The binder covered an exposed patch of the target in which acidic and nonpolar residues sat side by side. Strand residues Glu7, Ile8, Glu9, Asp13, Leu14, Met35, Ser36, Gly39 and Trp41 lay next to loop residues Gly11, Glu12, Glu37 and Thr38. The target was Transcriptional Coactivator p15 (PC4) from unclassified Candidatus Fermentibacteria, and the binder was an 87-residue minibinder. Every structure and binding effect described here was computed by a model, and none should be taken as an experimental result.

Target sequence: MDKTILEIEKGEDLIRVLLKEFKGRQYVDARIFYMSETGEWMPTRKGLSMSPEIAGQVAGGIAKALEELGEAPAPARKSARKAPAGEAPDY

Starting binder sequence: SVEEIAEYLMGKVREEFGGRLERLSGQDAVALFRSVIREMRSLARSMVEERGLSEDDRQRIMARVHDEARRLMREGAEKRKERAAAQ

The two are predicted to dock like this:
């Protein structure tokens, strides 16, 4: 029941941001994935599982750090593969 | 163009795997995958820089490359499984 919000390459690995649901509660997972022997991307231990509130605070912190570096936040990139319609920005 | 570079690199991925994945151990197949992706990243960086394309363009290209390589990894894994079952 996971929804992929963002995928970006990290060397030979991937970073994914997922919207997950467990027992009716939604949370945001940002994590590194590796290519397995079965040809599936599998999660590593390197990542954060966050409530929506914490995820919002982390996003704000990242944006602030980028401002300190003189960078503009990059817009979320859609997957090059067919993306589910539900990945569109919420507004 | 981003599409032209992506198609070219996906072709190179297919060439590098060359039907070899099904004959490799799973561990060796993963090692080949990582080596090929590393090579394609280097090529993508060079081609993007040469043409004055953006980092976003490079990421779009690499997303296509990763997807194609994953597809081939899955196919290889399925054939290895079939071969093991046939023994």

Two binder helices formed the starting interface. On helix 2, Phe33 lay against the target's Met35 and Trp41, while Arg34, Arg38 and Arg41 paired with its acidic Glu12. On helix 3, Arg58 paired with Glu9, Arg70 and Arg74 with Glu40, and His66, Met73 and Ala77 packed against the surface. This design was the first baseline.

### Mutant 1: I37M

The edit I37M, on binder helix 2, was predicted to impair binding. Ile37 had packed against the target's Glu12, whereas Met37 made only slight contact with it. The flexible Met side chain may have covered this spot less well. The baseline was unchanged.

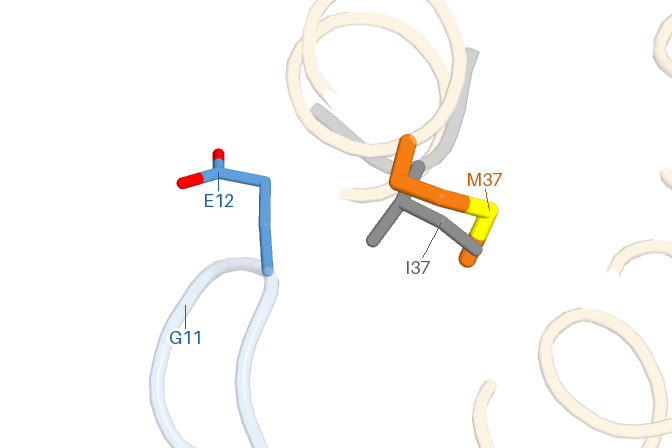
Close-up of I37M beside target residues Gly11 and Glu12, with the old side chain in gray, the new one in orange and the target in blue. Each close-up shows one of several predicted models, with close polar atoms joined by dashes; the text follows the consensus of the predictions, so the two can differ.

### Mutant 2: H66W/R74D

The paired helix 3 edits H66W and R74D had a strongly negative predicted effect. In the baseline, His66 packed on the target's Glu9 and Trp41, and Arg74 packed on Gly39 and formed a salt bridge with Glu40. The model found no dependable placement for the mutant, so its new contacts could not be read. Asp74 would have put a negative charge where a positive one had met Glu40, a plausible problem, but the two edits were not separated. Neither was kept.

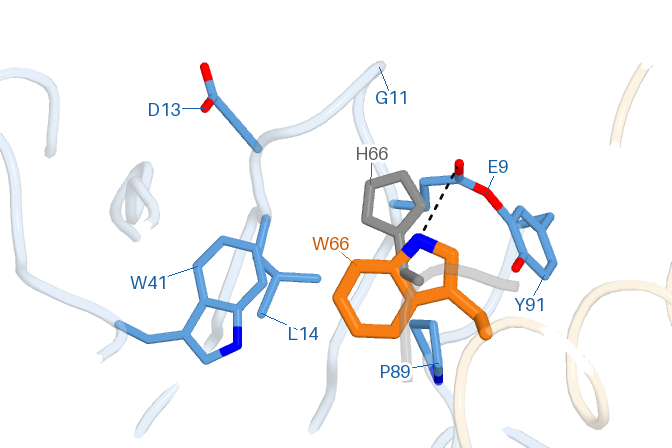
Close-up of H66W with target residues Glu9, Gly11, Asp13, Leu14, Trp41, Pro89 and Tyr91.

### Mutant 3: M73Q

With M73Q, on helix 3, predicted affinity decreased. Met73 had packed on the target's Met35; Gln73 still did, and also reached Gly39. Elsewhere, the backbone hydrogen bond from binder Gln27 to the target's Glu37 disappeared. A polar side chain may simply have suited nonpolar Met35 less well. The baseline stood.

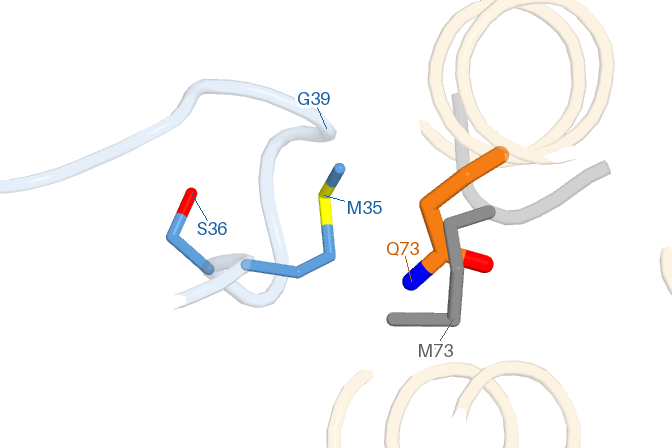
Close-up of M73Q with target residues Met35, Ser36 and Gly39.

### Mutant 4: Q27E

The helix 2 edit Q27E left predicted binding about the same. The backbone of Gln27 had hydrogen-bonded to the target's Glu37, but Glu27 made little contact there. Losing that bond therefore appeared to cost little, even with a second negative charge placed near Glu37. With no predicted gain, the edit was not carried forward.

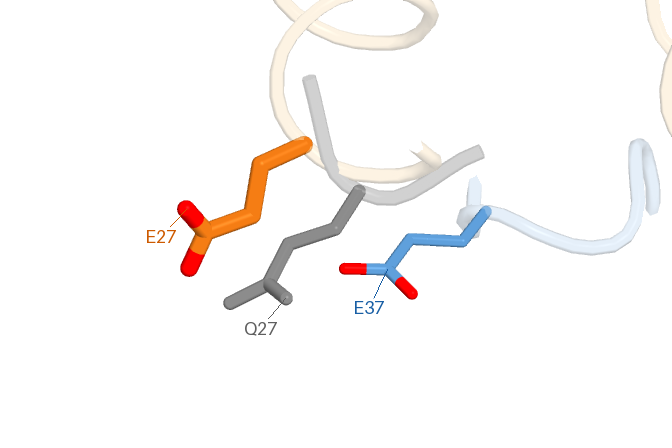
Close-up of Q27E beside target residue Glu37.

### Mutant 5: M73Y

M73Y was expected to reduce affinity greatly. It replaced the Met73 that packed on the target's Met35, and the model gave no trustworthy arrangement for the resulting complex. Tyr is bulkier and more rigid than Met, so it may not have fitted the space, although no contacts were available to confirm this. Met73 stayed.

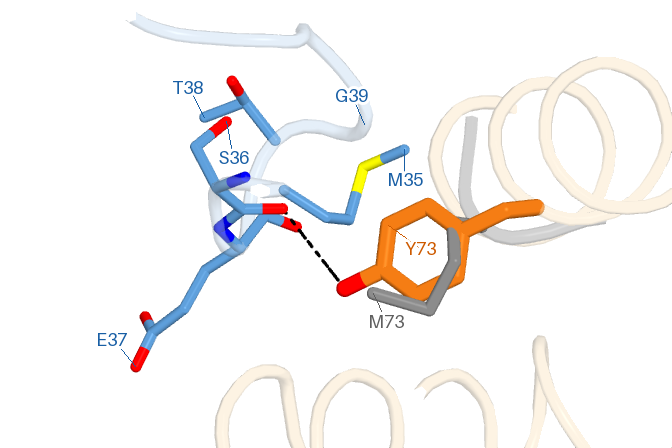
Close-up of M73Y with target residues Met35, Ser36, Glu37, Thr38 and Gly39.

### Mutant 6: A77T

Much weaker binding was predicted for A77T, near the end of the helix 3 contact surface. The small Ala77 had packed on the target's Thr38. Once again the mutant had no reliable predicted pose. Thr is larger and more polar than Ala, and a close-packed position may not have accommodated it. Ala77 remained in the baseline.

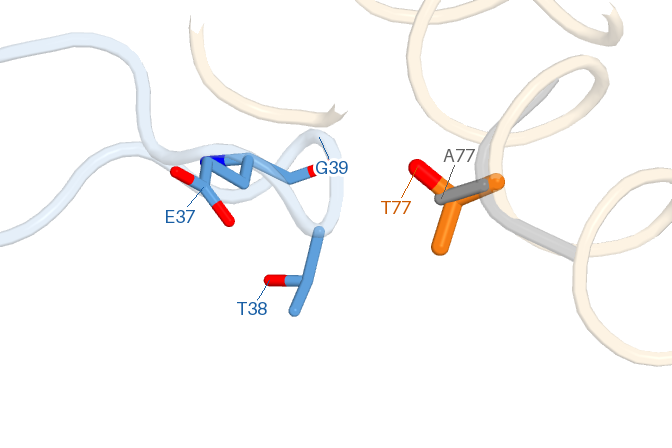
Close-up of A77T, laid onto the earlier design's pose, with target residues Glu37, Thr38 and Gly39.

### Mutant 7: A63L

The helix 3 edit A63L was predicted to improve binding. Ala63 had made only a glancing contact with the target's Ala80, whereas Leu63 packed on Glu9. Nearby, binder Gln59 now packed on Glu9 as well and hydrogen-bonded to both its side chain and its backbone. The larger nonpolar side chain probably buried more surface. A63L was carried forward as part of the new baseline.

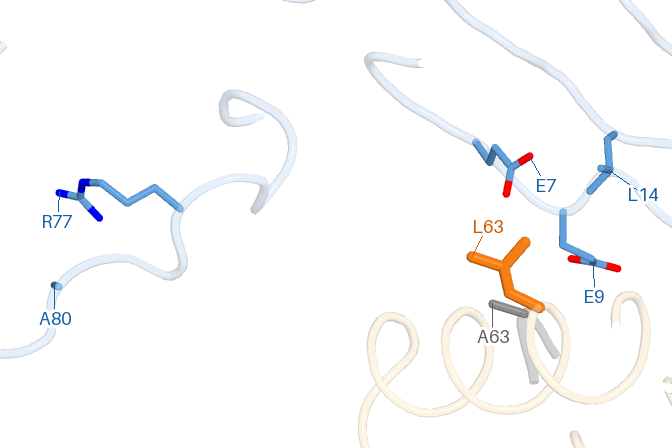
Close-up of A63L with target residues Glu7, Glu9, Leu14, Arg77 and Ala80.

### Mutant 8: R70Y

R70Y, on helix 3, had a strongly negative predicted effect. Arg70 had packed on the target's Met35 and formed a salt bridge with Glu40. Tyr70 packed on both Met35 and Trp41, and binder His66 gained contact with Glu12, but the salt bridge was gone. Added aromatic contact evidently did not compensate in the model, perhaps because a positive charge was lost beside an acidic residue. Arg70 was retained.

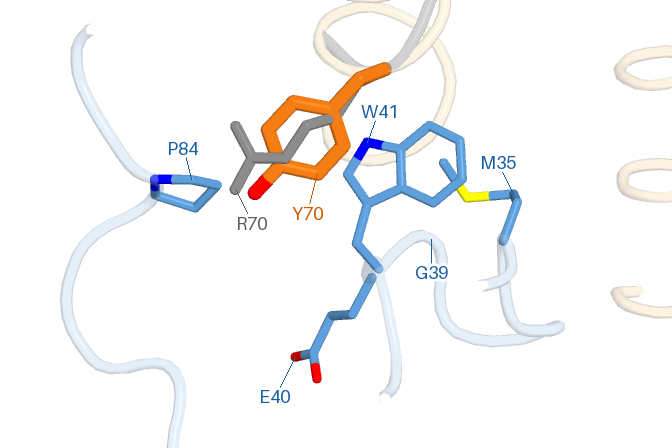
Close-up of R70Y, with the old binder laid onto the new pose, and target residues Met35, Gly39, Glu40, Trp41 and Pro84.

### Mutant 9: H66K/R74Q

For the helix 3 pair H66K and R74Q, predicted binding was far stronger. His66 had packed on the target's Glu9, Leu14 and Trp41 and hydrogen-bonded to the backbone of Gly11. Lys66 packed on Glu9, Glu12 and Trp41, formed a salt bridge with Glu9, and hydrogen-bonded to the backbones of Gly11 and Asp13. Gln74 made only light contact with Thr38 and Gly39, giving up the Arg74 salt bridge with Glu40.

Binder Arg41 and Arg58 gained packing on Glu9, while Arg70 lost its bridge to Glu40. A positive charge at position 66 suited the acidic surroundings, but the pair was never split, so the gain belonged to both edits. Both joined A63L in the baseline.

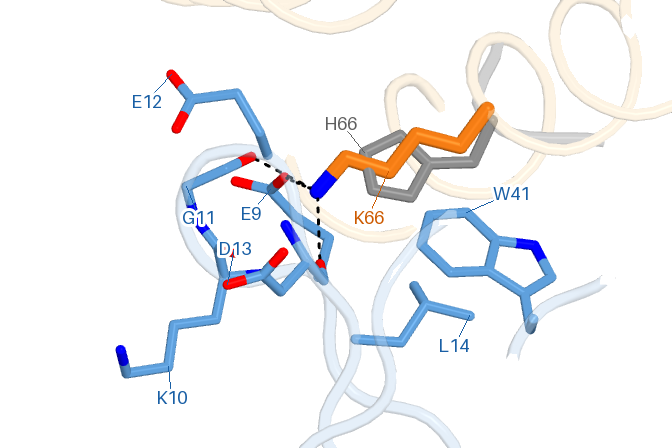
Close-up of H66K with target residues Glu9, Lys10, Gly11, Glu12, Asp13, Leu14 and Trp41.

### Mutant 10: Q59M

Q59M, on helix 3, was predicted to weaken binding. Met59 kept the packing of Gln59 on the target's Ile8 and Glu9 but lost its hydrogen bond to the backbone of Glu9. Met has no polar group suited to replacing that bond, which probably explained the decline. Gln59 stayed.

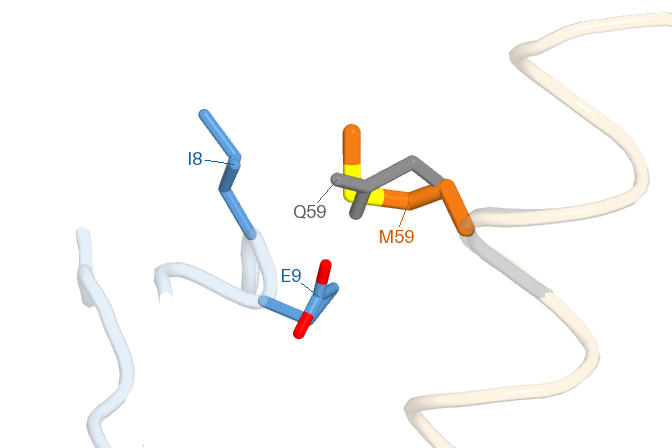
Close-up of Q59M, with the old binder laid onto the new pose, and target residues Ile8 and Glu9.

### Mutant 11: Q59Y/K66I

Q59Y and K66I, made together on helix 3, were expected to reduce affinity greatly. Tyr59 still packed on the target's Ile8 and Glu9, without the hydrogen bond to Glu9's backbone. Ile66 packed on Glu9 and Trp41 but lost the salt bridge and both backbone hydrogen bonds of Lys66. Packing on Glu9 by binder Arg41, Arg58 and Leu63 also vanished. Losing polar and charged contacts together probably hurt, though the share of each edit was unknown. The baseline was unchanged.

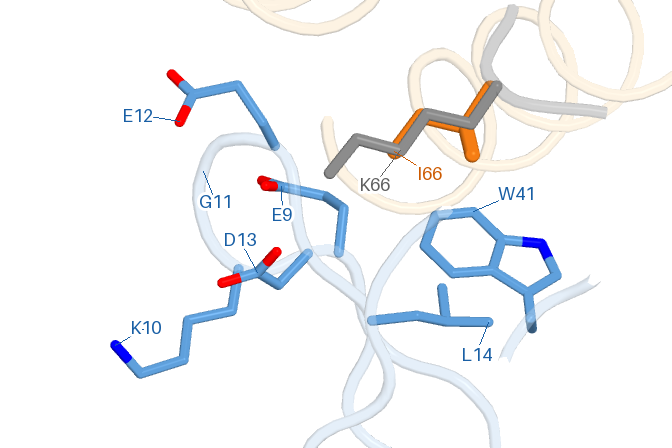
Close-up of K66I with target residues Glu9, Lys10, Gly11, Glu12, Asp13, Leu14 and Trp41.

### Mutant 12: F33P/I37L

The helix 2 edits F33P and I37L were together predicted to impair binding severely. Phe33 had packed on the target's Met35 and Trp41, and Pro33 held no lasting contact. Leu37 only grazed Glu12, where Ile37 had packed. Binder Gln27 and Arg41 also lost contacts, while Arg70 and Met73 gained packing on Gly39 and Glu37. Pro fits poorly inside a helix, a likely contributor, but the edits were not tested apart. Neither was adopted.

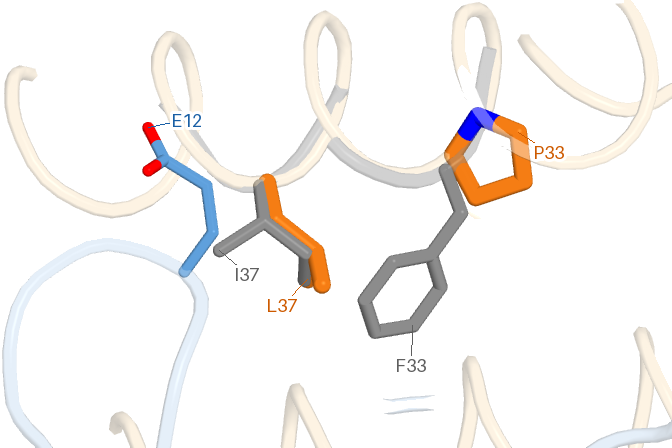
Close-up of F33P and I37L beside target residue Glu12, with the old binder laid onto the new pose.

### Mutant 13: M73Q

M73Q, now made in the updated baseline, left predicted affinity essentially unchanged. Gln73 packed on the target's Met35 and Gly39 and hydrogen-bonded to the backbone of Ser36. That bond, absent when the edit was made in the starting design, may have offset the less favorable polar contact with Met35. Met73 was kept.

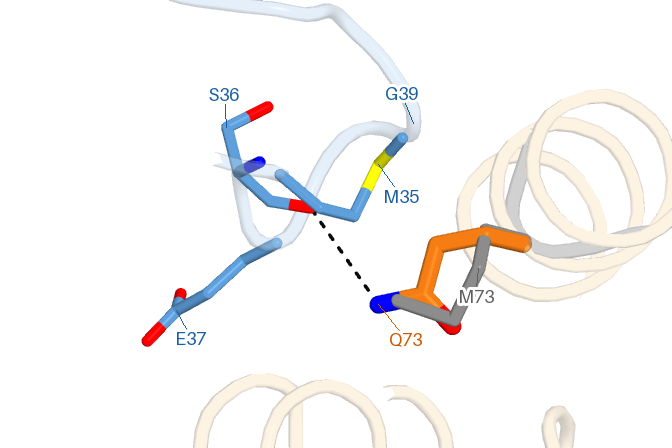
Close-up of M73Q, with the old binder laid onto the new pose, and target residues Met35, Ser36, Glu37 and Gly39.

### Mutant 14: R38Y/R58K

Combining R38Y on helix 2 with R58K on helix 3 had a negative predicted effect. Arg38 had packed on and paired with the target's Glu12, which Tyr38 scarcely met. Lys58 kept the salt bridge with Glu9 but not the packing of Arg58, and binder Gln59 lost its packing on Ile8. The missing positive charge at position 38 was a plausible cause, although R58K could have contributed. Both Arg residues stayed.

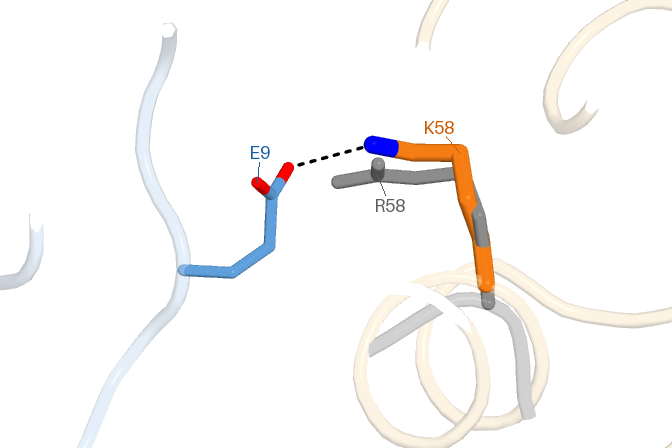
Close-up of R58K beside target residue Glu9.

### Mutant 15: F33L/R41F

Predicted binding was much weaker with the helix 2 edits F33L and R41F. Leu33 still packed on the target's Met35 but no longer on Trp41. Phe41 made slight contact with Glu9, losing the salt bridge there and the hydrogen bond to Gly11's backbone that Arg41 had made. Binder Arg58 lost packing on Glu9, while Met73 gained some on Glu37. An uncharged side chain at position 41 could not pair with Glu9, but the edits' effects could not be separated. The baseline stood.

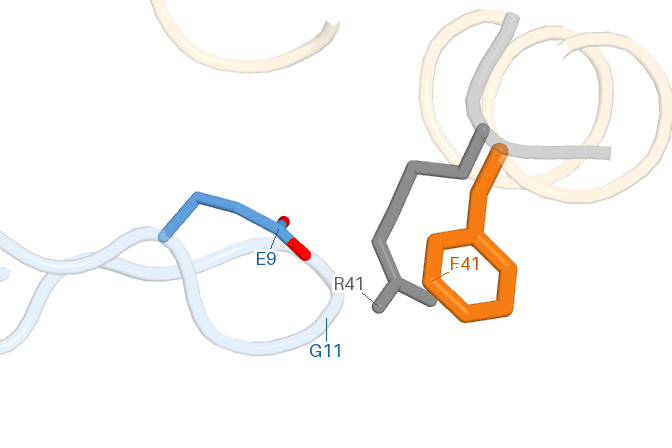
Close-up of R41F with target residues Glu9 and Gly11.

### Mutant 16: Q27N

The helix 2 edit Q27N produced no clear change in predicted binding. Asn27 made little contact with the target's Glu37, and the backbone hydrogen bond seen with Gln27 was lost. As with Q27E, that bond seemed to contribute little. Gln27 remained.

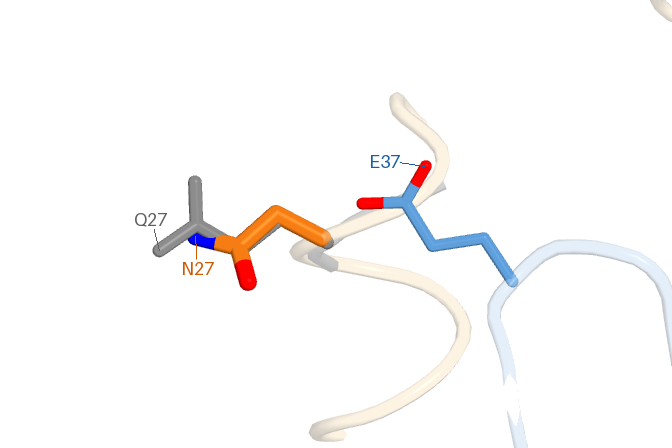
Close-up of Q27N beside target residue Glu37.

### Final design

The best design carried A63L/H66K/R74Q, and its predicted binding was far stronger than that of the starting design.

Final binder sequence: SVEEIAEYLMGKVREEFGGRLERLSGQDAVALFRSVIREMRSLARSMVEERGLSEDDRQRIMLRVKDEARRLMQEGAEKRKERAAAQ

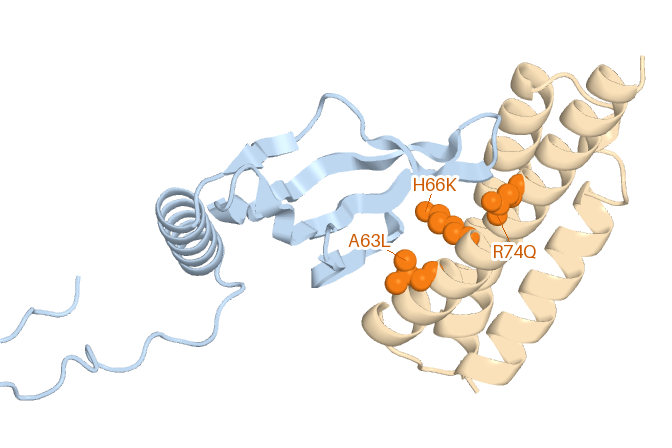
The whole final complex, with the target in pale blue, the binder in pale orange, and the side chains that differ from the start as orange spheres.

### What this target wanted from a binder

The predictions favored positive charge around the target's Glu9, Glu12 and Asp13. Arg34, Arg38, Arg41, Arg58 and Lys66 supplied it. Support for positions 38, 41, 58 and 66 came only from paired edits, and position 34 was never varied. Arg70 had clearer support, since Tyr alone was predicted to be much worse there, yet its salt bridge with Glu40 was absent from the final design.

Nonpolar side chains were favored where they covered the surface: Leu63 over Glu9, Ile37 against Glu12, and probably Phe33 against Met35 and Trp41. Position 59 favored a polar side chain able to hydrogen-bond to Glu9's backbone, and position 77 favored small Ala over Thr. Position 73 suited Met, tolerated Gln only in the improved design, and did not accept Tyr. Position 27 was permissive.

The predictions advised against replacing the Arg residues facing the acidic patch with aromatic ones, adding bulk at positions 73 and 77, and placing Pro within helix 2. Asp at position 74 also looked risky near Glu40, though it was only tried alongside H66W.